Designing a minibinder against an SRPBCC family protein

The target is an SRPBCC family protein from Glutamicibacter.

Target sequence: MVDVSTSIVIDRPLSMVAGYTMNPLNAPAWYRNIRSVRRLDQNDFGVGSRTAFEARFLGRDLSYTYEVTSMLEDEELVMATAQSPFPMRTTYRFEAMGPTATRVQSAQ

Starting minibinder sequence: MSASDIIYRAAELIARIMLEAGYPREDAFKVYLALTQFHDPDAPIDYTFRLRSGREIPFRITADAERQARRLRREFEEARREEAR

This is the structural model for those sequences.
Amino acid sequence: MVDVSTSIVIDRPLSMVAGYTMNPLNAPAWYRNIRSVRRLDQNDFGVGSRTAFEARFLGRDLSYTYEVTSMLEDEELVMATAQSPFPMRTTYRFEAMGPTATRVQSAQ
Amino acid sequence: MSASDIIYRAAELIARIMLEAGYPREDAFKVYLALTQFHDPDAPIDYTFRLRSGREIPFRITADAERQARRLRREFEEARREEAR
């Protein structure tokens, strides 16, 4: 079993980075391997929201559904699989490094 | 070749190395996803792979990702054997 974590500083304000990253519909813009993303509910995005992802991995199609298990504005998003060929979990955390710089930490 | 292409080539190579070392698809995909996010050429990403043993392997994608991935092969193979007992 391997866990992976990342840390990166983005030269953008906290609310911009967190707002963009926490919207799963933006994932295809920064994950080239994600072909489509679709919200599965009509309510405001928050804890319990489900999003369907279709990705390509090593030449094969992969479909999974994430559910938001934690969401704190400008601070944290945690998603875990609701339906998937294998269990997955993604954590994002955000921290201002100044008025125009944001640290993003992720774990899978 | 763009910085994005370098990142995606490295991520695919590392995922294949993990599968060849005996890791399940879920671990390889987990690593692949982490390596392919936030690909900004002006903001390099530091990755940390944490193995079951507790050993941590720092990693950063460079232009010579293939050489880096080959060096990682030994680390993943050794860790896989340790996890198997």

All structures and outcomes here come from computational predictions, assessed where the two proteins meet, and none has been measured.

Say we engineer p.Ala34Leu/p.Phe49Tyr into the starting binder, our first template. Is the prediction a gain, a loss, or no real change in binding? A loss. In the template, binder Ala34 rests against target Val4, and binder Phe49 against target Val2 and Val4. The variant cannot be placed reliably on the target, so its contacts are unknown. Larger side chains may crowd this hydrophobic spot, but neither edit can be blamed alone. The template stays.

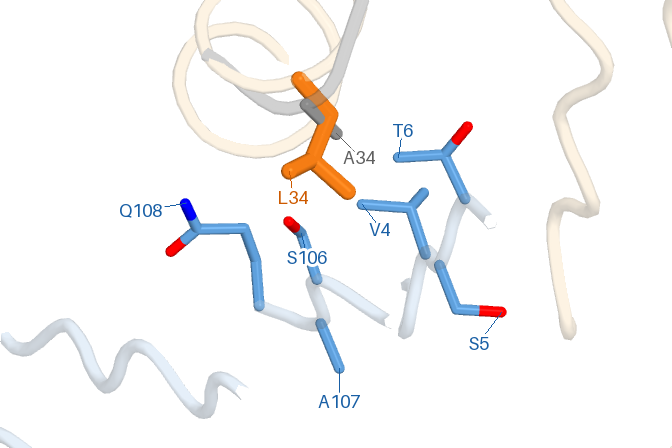
The p.Ala34Leu edit near target Val4, Thr6 and Gln108, with the old side chain gray, the new one orange and target residues blue. Dashes in these pictures mark polar contacts in a single prediction; the discussion ignores those that don't recur across predictions.

How should p.Ala34Thr/p.Arg50Lys rank against the template in predicted binding? About level, so neither edit is kept. Thr34, in the binder's second helix, still touches target Val4, reaches Thr6 and hydrogen bonds to Gln108. Binder Lys50 retains arginine's backbone bond with target Asp3, while binder Asp46 loses its backbone bond with target Ser7. There seems to be room for a small polar side chain at position 34.

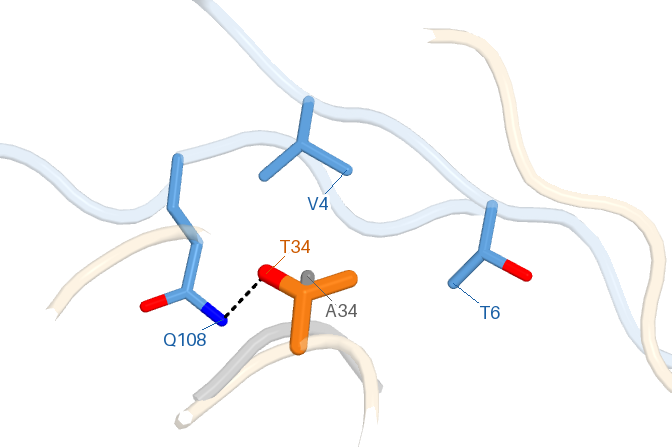
The p.Ala34Thr edit with target Val4, Thr6 and Gln108.

How is p.Leu33Tyr/p.Glu83Leu expected to bind compared with the template? About as well. Binder Tyr33 keeps leucine's contact with target Tyr31, adds a backbone hydrogen bond there and reaches Gln108. In the binder's third helix, Leu83 only grazes target Met1, whose backbone the glutamate had hydrogen bonded. Other contacts come and go, and the gains and losses may cancel or simply matter little. The template is unchanged.

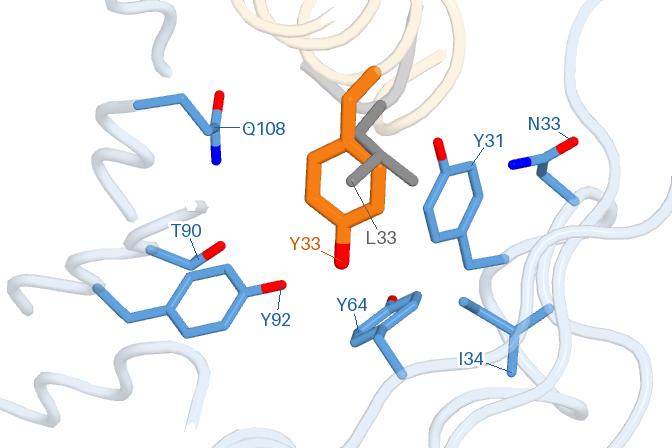
The p.Leu33Tyr edit among target residues including Tyr31, Ile34 and Gln108.

Suppose we introduce p.Ser4Asn. Does modelled binding rise, fall or hold steady? It holds steady, and the edit is set aside. In the binder's first helix, serine and asparagine alike only brush target Arg32, so exchanging these small polar residues alters little.

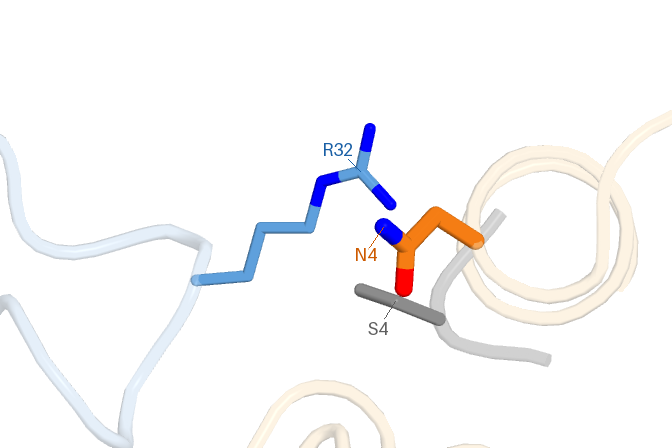
The p.Ser4Asn edit beside target Arg32.

Where does p.Arg25Leu/p.Thr36Ser rank against the template in predicted binding? Above it, and this variant becomes the template. Both edits lie in the binder's second helix. Arg25 sat near the similarly positive target Arg60, whereas Leu25 lies against target Phe86. Binder Thr36 only skimmed target Trp30, Tyr31 and Asn33, whereas Ser36 contacts Asn33 and forms a backbone hydrogen bond with target Arg32.

Elsewhere, binder Leu33 gains target Ile34, binder Ala15 loses target Phe57, and binder Gln37 loses hydrogen bonds to target Tyr31 and Ser106. Relief of charge repulsion and a closer approach by the smaller serine are both plausible benefits, but they cannot be separated here.

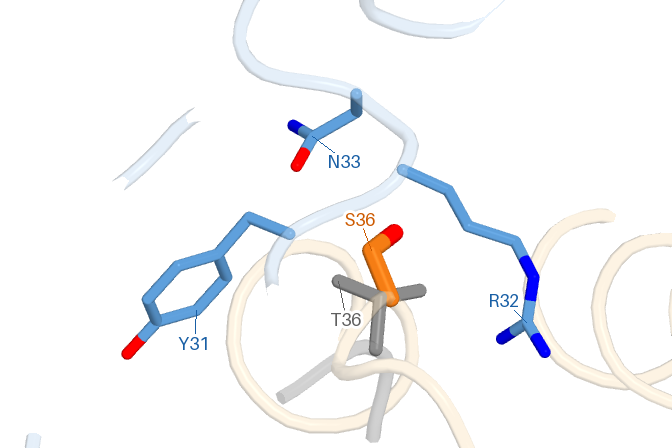
The p.Thr36Ser edit with target Tyr31, Arg32 and Asn33.

How is p.Leu25Ser predicted to bind relative to this new template? Much the same, and Leu25 stays. Binder Ser25 gives up leucine's contact with target Phe86 for only faint touches on Phe57, Arg60 and Phe86. This suggests that the preceding gain owed more to removing arginine, or to Ser36, than to leucine's hydrophobic contact.

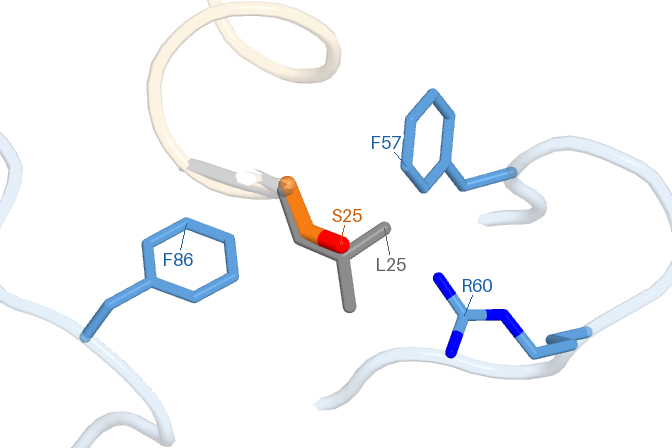
The p.Leu25Ser edit near target Phe57, Arg60 and Phe86.

Say we make p.Ser4Glu/p.Gln37Ile. Is there a computed gain, a loss, or no real change in binding? No real change, so the template stands. Binder Ser4, which hydrogen bonds to target Arg32 in this template, gives way to a glutamate that forms a salt bridge with it. In the binder loop, Ile37 meets target Trp30 and Tyr31 as glutamine did. The salt bridge may bring little because pairing charges costs them favorable interactions with water.

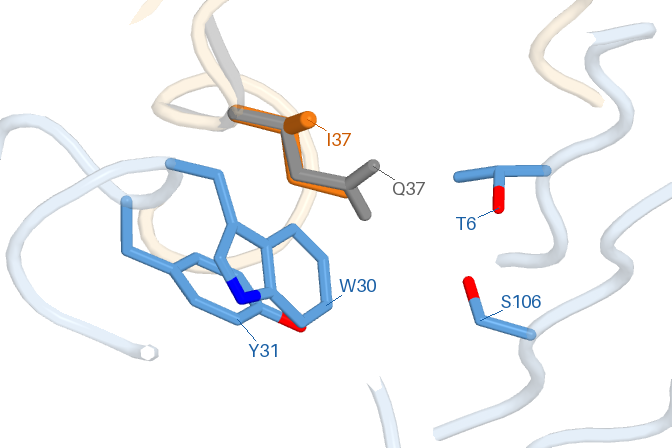
The p.Gln37Ile edit with target Thr6, Trp30, Tyr31 and Ser106.

How should p.Phe38Met/p.Phe76His rank against the template in modelled binding? Far below it, and both edits are dropped. In the template, binder loop residue Phe38 lies along target Ala29, Trp30, Tyr31 and Arg32, sharing a backbone hydrogen bond with Trp30. Phe76, in the binder's third helix, touches target Val2. No trustworthy arrangement emerges for the variant. Flexible methionine may replace the flat ring poorly, or polar histidine may not suit the valine contact.

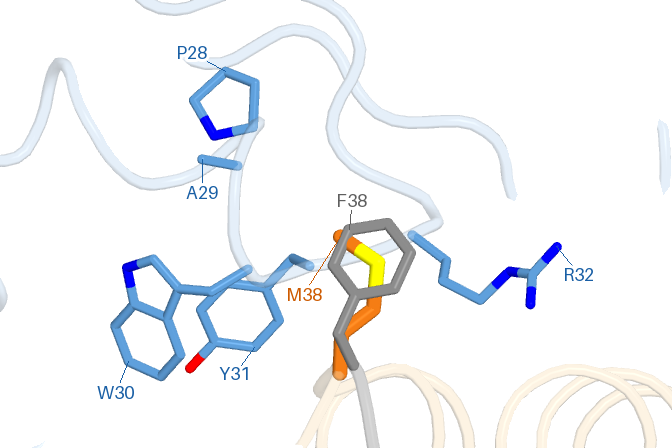
The p.Phe38Met edit beside target Pro28 through Arg32.

How is p.Tyr32Phe expected to bind compared with the template? More tightly, and the edit is carried forward. In the binder's second helix, either ring contacts target Asn33 and Phe57. With the hydroxyl gone, binder Tyr8 also reaches target Asn33 and binder Ala15 regains target Phe57. A less polar ring probably suits this site and may let the first helix settle closer.

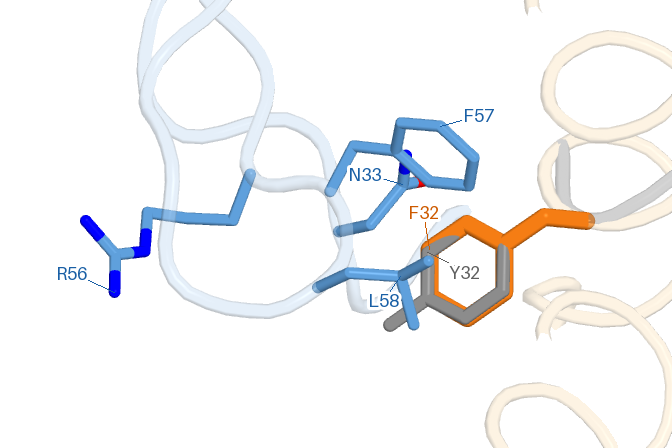
The p.Tyr32Phe edit with target Asn33, Arg56, Phe57 and Leu58.

Suppose we put p.Asp27Ala into the binder. Is binding predicted to strengthen, weaken or stay put? To weaken, so Asp27 stays. This second-helix aspartate touches target Met1 and hydrogen bonds to the backbone of target Val2, while alanine makes no consistent contact. Binder Phe38 and Ala43 also lose target Ala29 and Ile8, respectively. The carboxylate likely helps secure the target's amino terminus, which a methyl group cannot do.

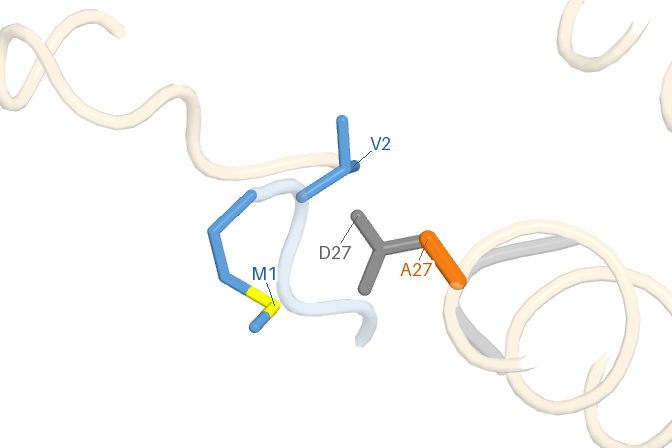
The p.Asp27Ala edit beside target Met1 and Val2.

Where does p.Glu26Gln stand against the template in computed binding? Level with it, and the edit is not kept. Binder Gln26, in the second helix, retains glutamate's contact with target Phe86, reaches Pro87 and hydrogen bonds to that proline's backbone. Removing the negative charge and adding these contacts brings no evident benefit.

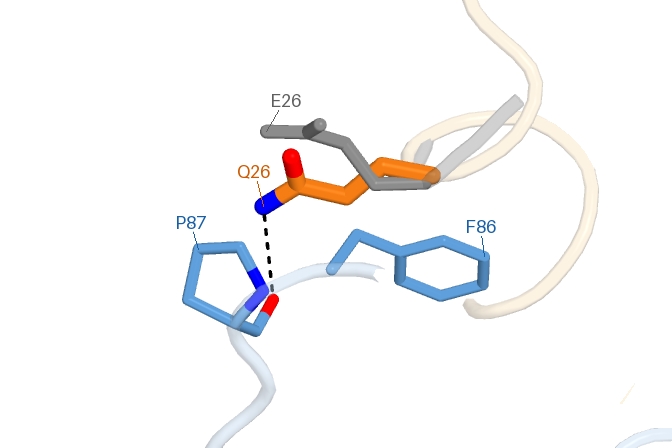
The p.Glu26Gln edit with target Phe86 and Pro87.

How is p.Asp46Ser predicted to bind next to the template? Essentially as the template does, so Asp46 remains. Both residues join the binder's strand to target Ser7 through a backbone hydrogen bond. That pairing uses no side-chain atoms, which probably explains the tolerance.

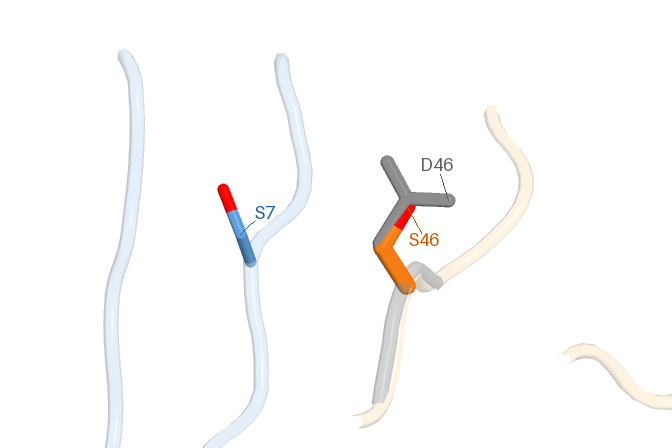
The p.Asp46Ser edit beside target Ser7.

Say we engineer in p.Ser4Ala. Should we expect a gain, a loss, or no real change in binding? No real change is predicted, and the template stays. Binder Ala4 loses serine's side-chain hydrogen bond to target Arg32 but keeps the one made by its backbone. As with asparagine and glutamate, the side chain here appears to matter little.

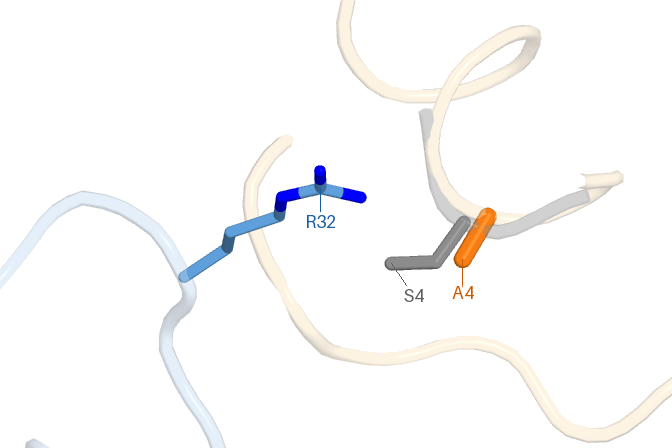
The p.Ser4Ala edit next to target Arg32.

How should p.Leu33Phe/p.Phe38Pro rank against the template in predicted binding? Far below it, and neither edit is kept. Binder Phe33 retains leucine's contacts with target Tyr31 and Ile34 and adds Gln108. Binder Pro38, however, touches only target Trp30, losing the backbone bond to it and the contacts with Ala29, Tyr31 and Arg32. Among other shifts, binder Ser36 loses target Asn33. Proline, which constrains the backbone and lacks an amide hydrogen, is the likelier cause, since an earlier variant tolerated an aromatic ring at position 33. Neither edit is tested alone, though.

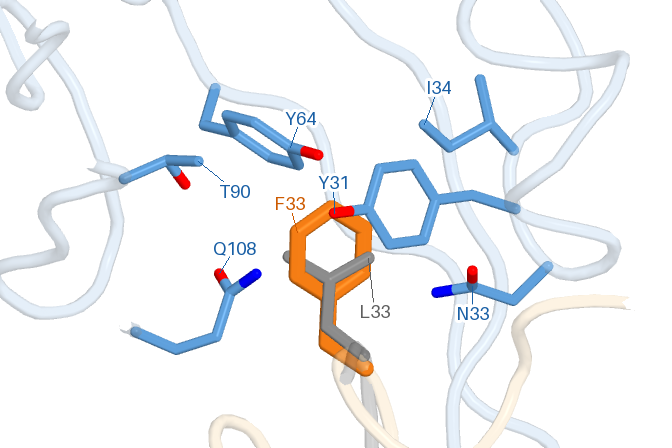
The p.Leu33Phe edit among target residues including Tyr31, Ile34 and Gln108.

How is p.Ala15Arg/p.Ser36Arg modelled to bind compared with the template? Much more weakly, so the template holds. Ala15, in the binder's first helix, sits against target Phe57 and Leu58, while binder Ser36 touches target Asn33 and bonds to the backbone of Arg32. The variant has no dependable bound structure. Long, positive side chains could crowd either site, placing charge against hydrophobic residues or near target Arg32, but their shares in the loss are unknown.

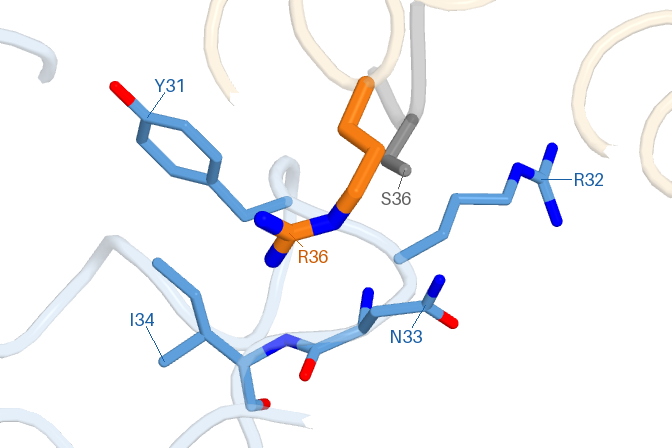
The p.Ser36Arg edit beside target Tyr31 through Ile34.

Suppose we introduce p.Glu26Lys. Is the predicted effect on binding a gain, a loss, or neither? A gain, and this variant becomes the template. Binder Lys26 contacts target Phe86 just as glutamate did, while binder Leu25 and Val31 lose target Phe57 and Val4, respectively. These contacts do not explain the improvement. Because neutral glutamine made no difference, lysine's positive charge or longer chain may be responsible.

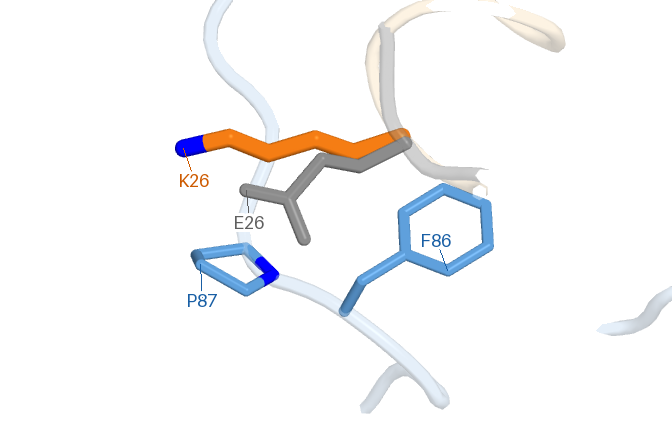
The p.Glu26Lys edit with target Phe86 and Pro87.

Where does p.Lys26Gln/p.Leu33Arg rank against the template in expected binding? Below it, and the edits are dropped. Binder Gln26 keeps target Phe86 and again adds a contact and a hydrogen bond with Pro87. Binder Arg33 keeps target Tyr31 but exchanges Ile34 for hydrogen bonds to target Tyr64, Tyr66, Thr90 and Gln108. Giving up Lys26 could account for the loss by itself. Burying arginine's charge may also cost more than its new bonds repay, although this variant cannot establish that.

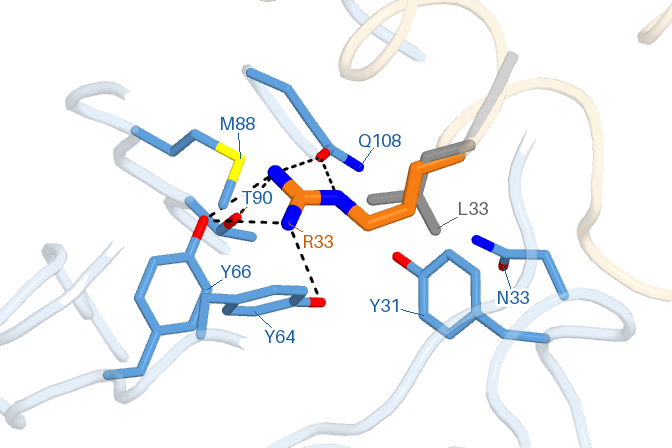
The p.Leu33Arg edit among target residues including Tyr31, Tyr64, Tyr66, Thr90 and Gln108.

The best design overall carries p.Arg25Leu/p.Glu26Lys/p.Tyr32Phe/p.Thr36Ser. It is predicted to bind far better than the starting design, and its interface is modelled with confidence.

Final sequence: MSASDIIYRAAELIARIMLEAGYPLKDAFKVFLALSQFHDPDAPIDYTFRLRSGREIPFRITADAERQARRLRREFEEARREEAR

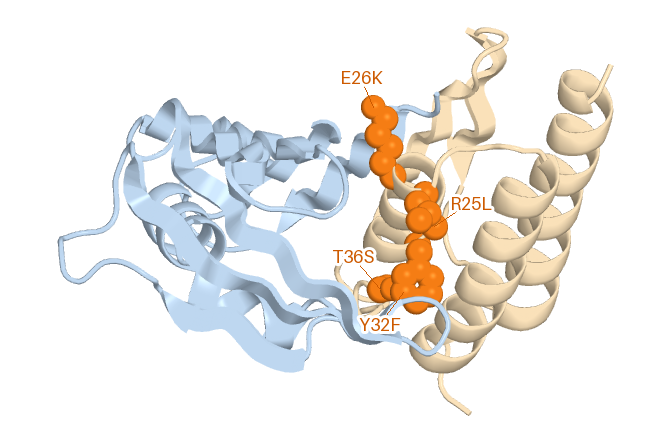
The whole final complex, with the target pale blue, the binder pale orange and the side chains that differ from the start as orange spheres.

For this target, the predictions favor a binder that combines backbone pairing with hydrophobic contact. Binder Asp46, Thr48, Arg50 and Arg52 pair with target Ser7, Ser5, Asp3 and Met1, while binder Asp27 supplies a side-chain hydrogen bond to the backbone of target Val2 that appears worth preserving. Binder Phe29, never edited, sits in a largely aromatic patch that includes target Phe57, Tyr64 and Phe86. Nearby on the binder, phenylalanine is preferred to tyrosine at position 32, and lysine to glutamate at 26. An uncharged residue at 25 together with serine at 36 is also favored, as is retaining Phe38 beside target Trp30. Leucine serves at binder position 33, with tyrosine apparently tolerated, and positions 4 and 46 show little preference among the side chains tried.

The predictions argue against alanine at binder position 27. Less certainly, because the edits came in pairs, they discourage methionine or proline at 38, histidine at 76, arginine at 15, 33 or 36, and added bulk at 34 and 49 together. Extra hydrogen bonds or salt bridges do not by themselves signal tighter predicted binding.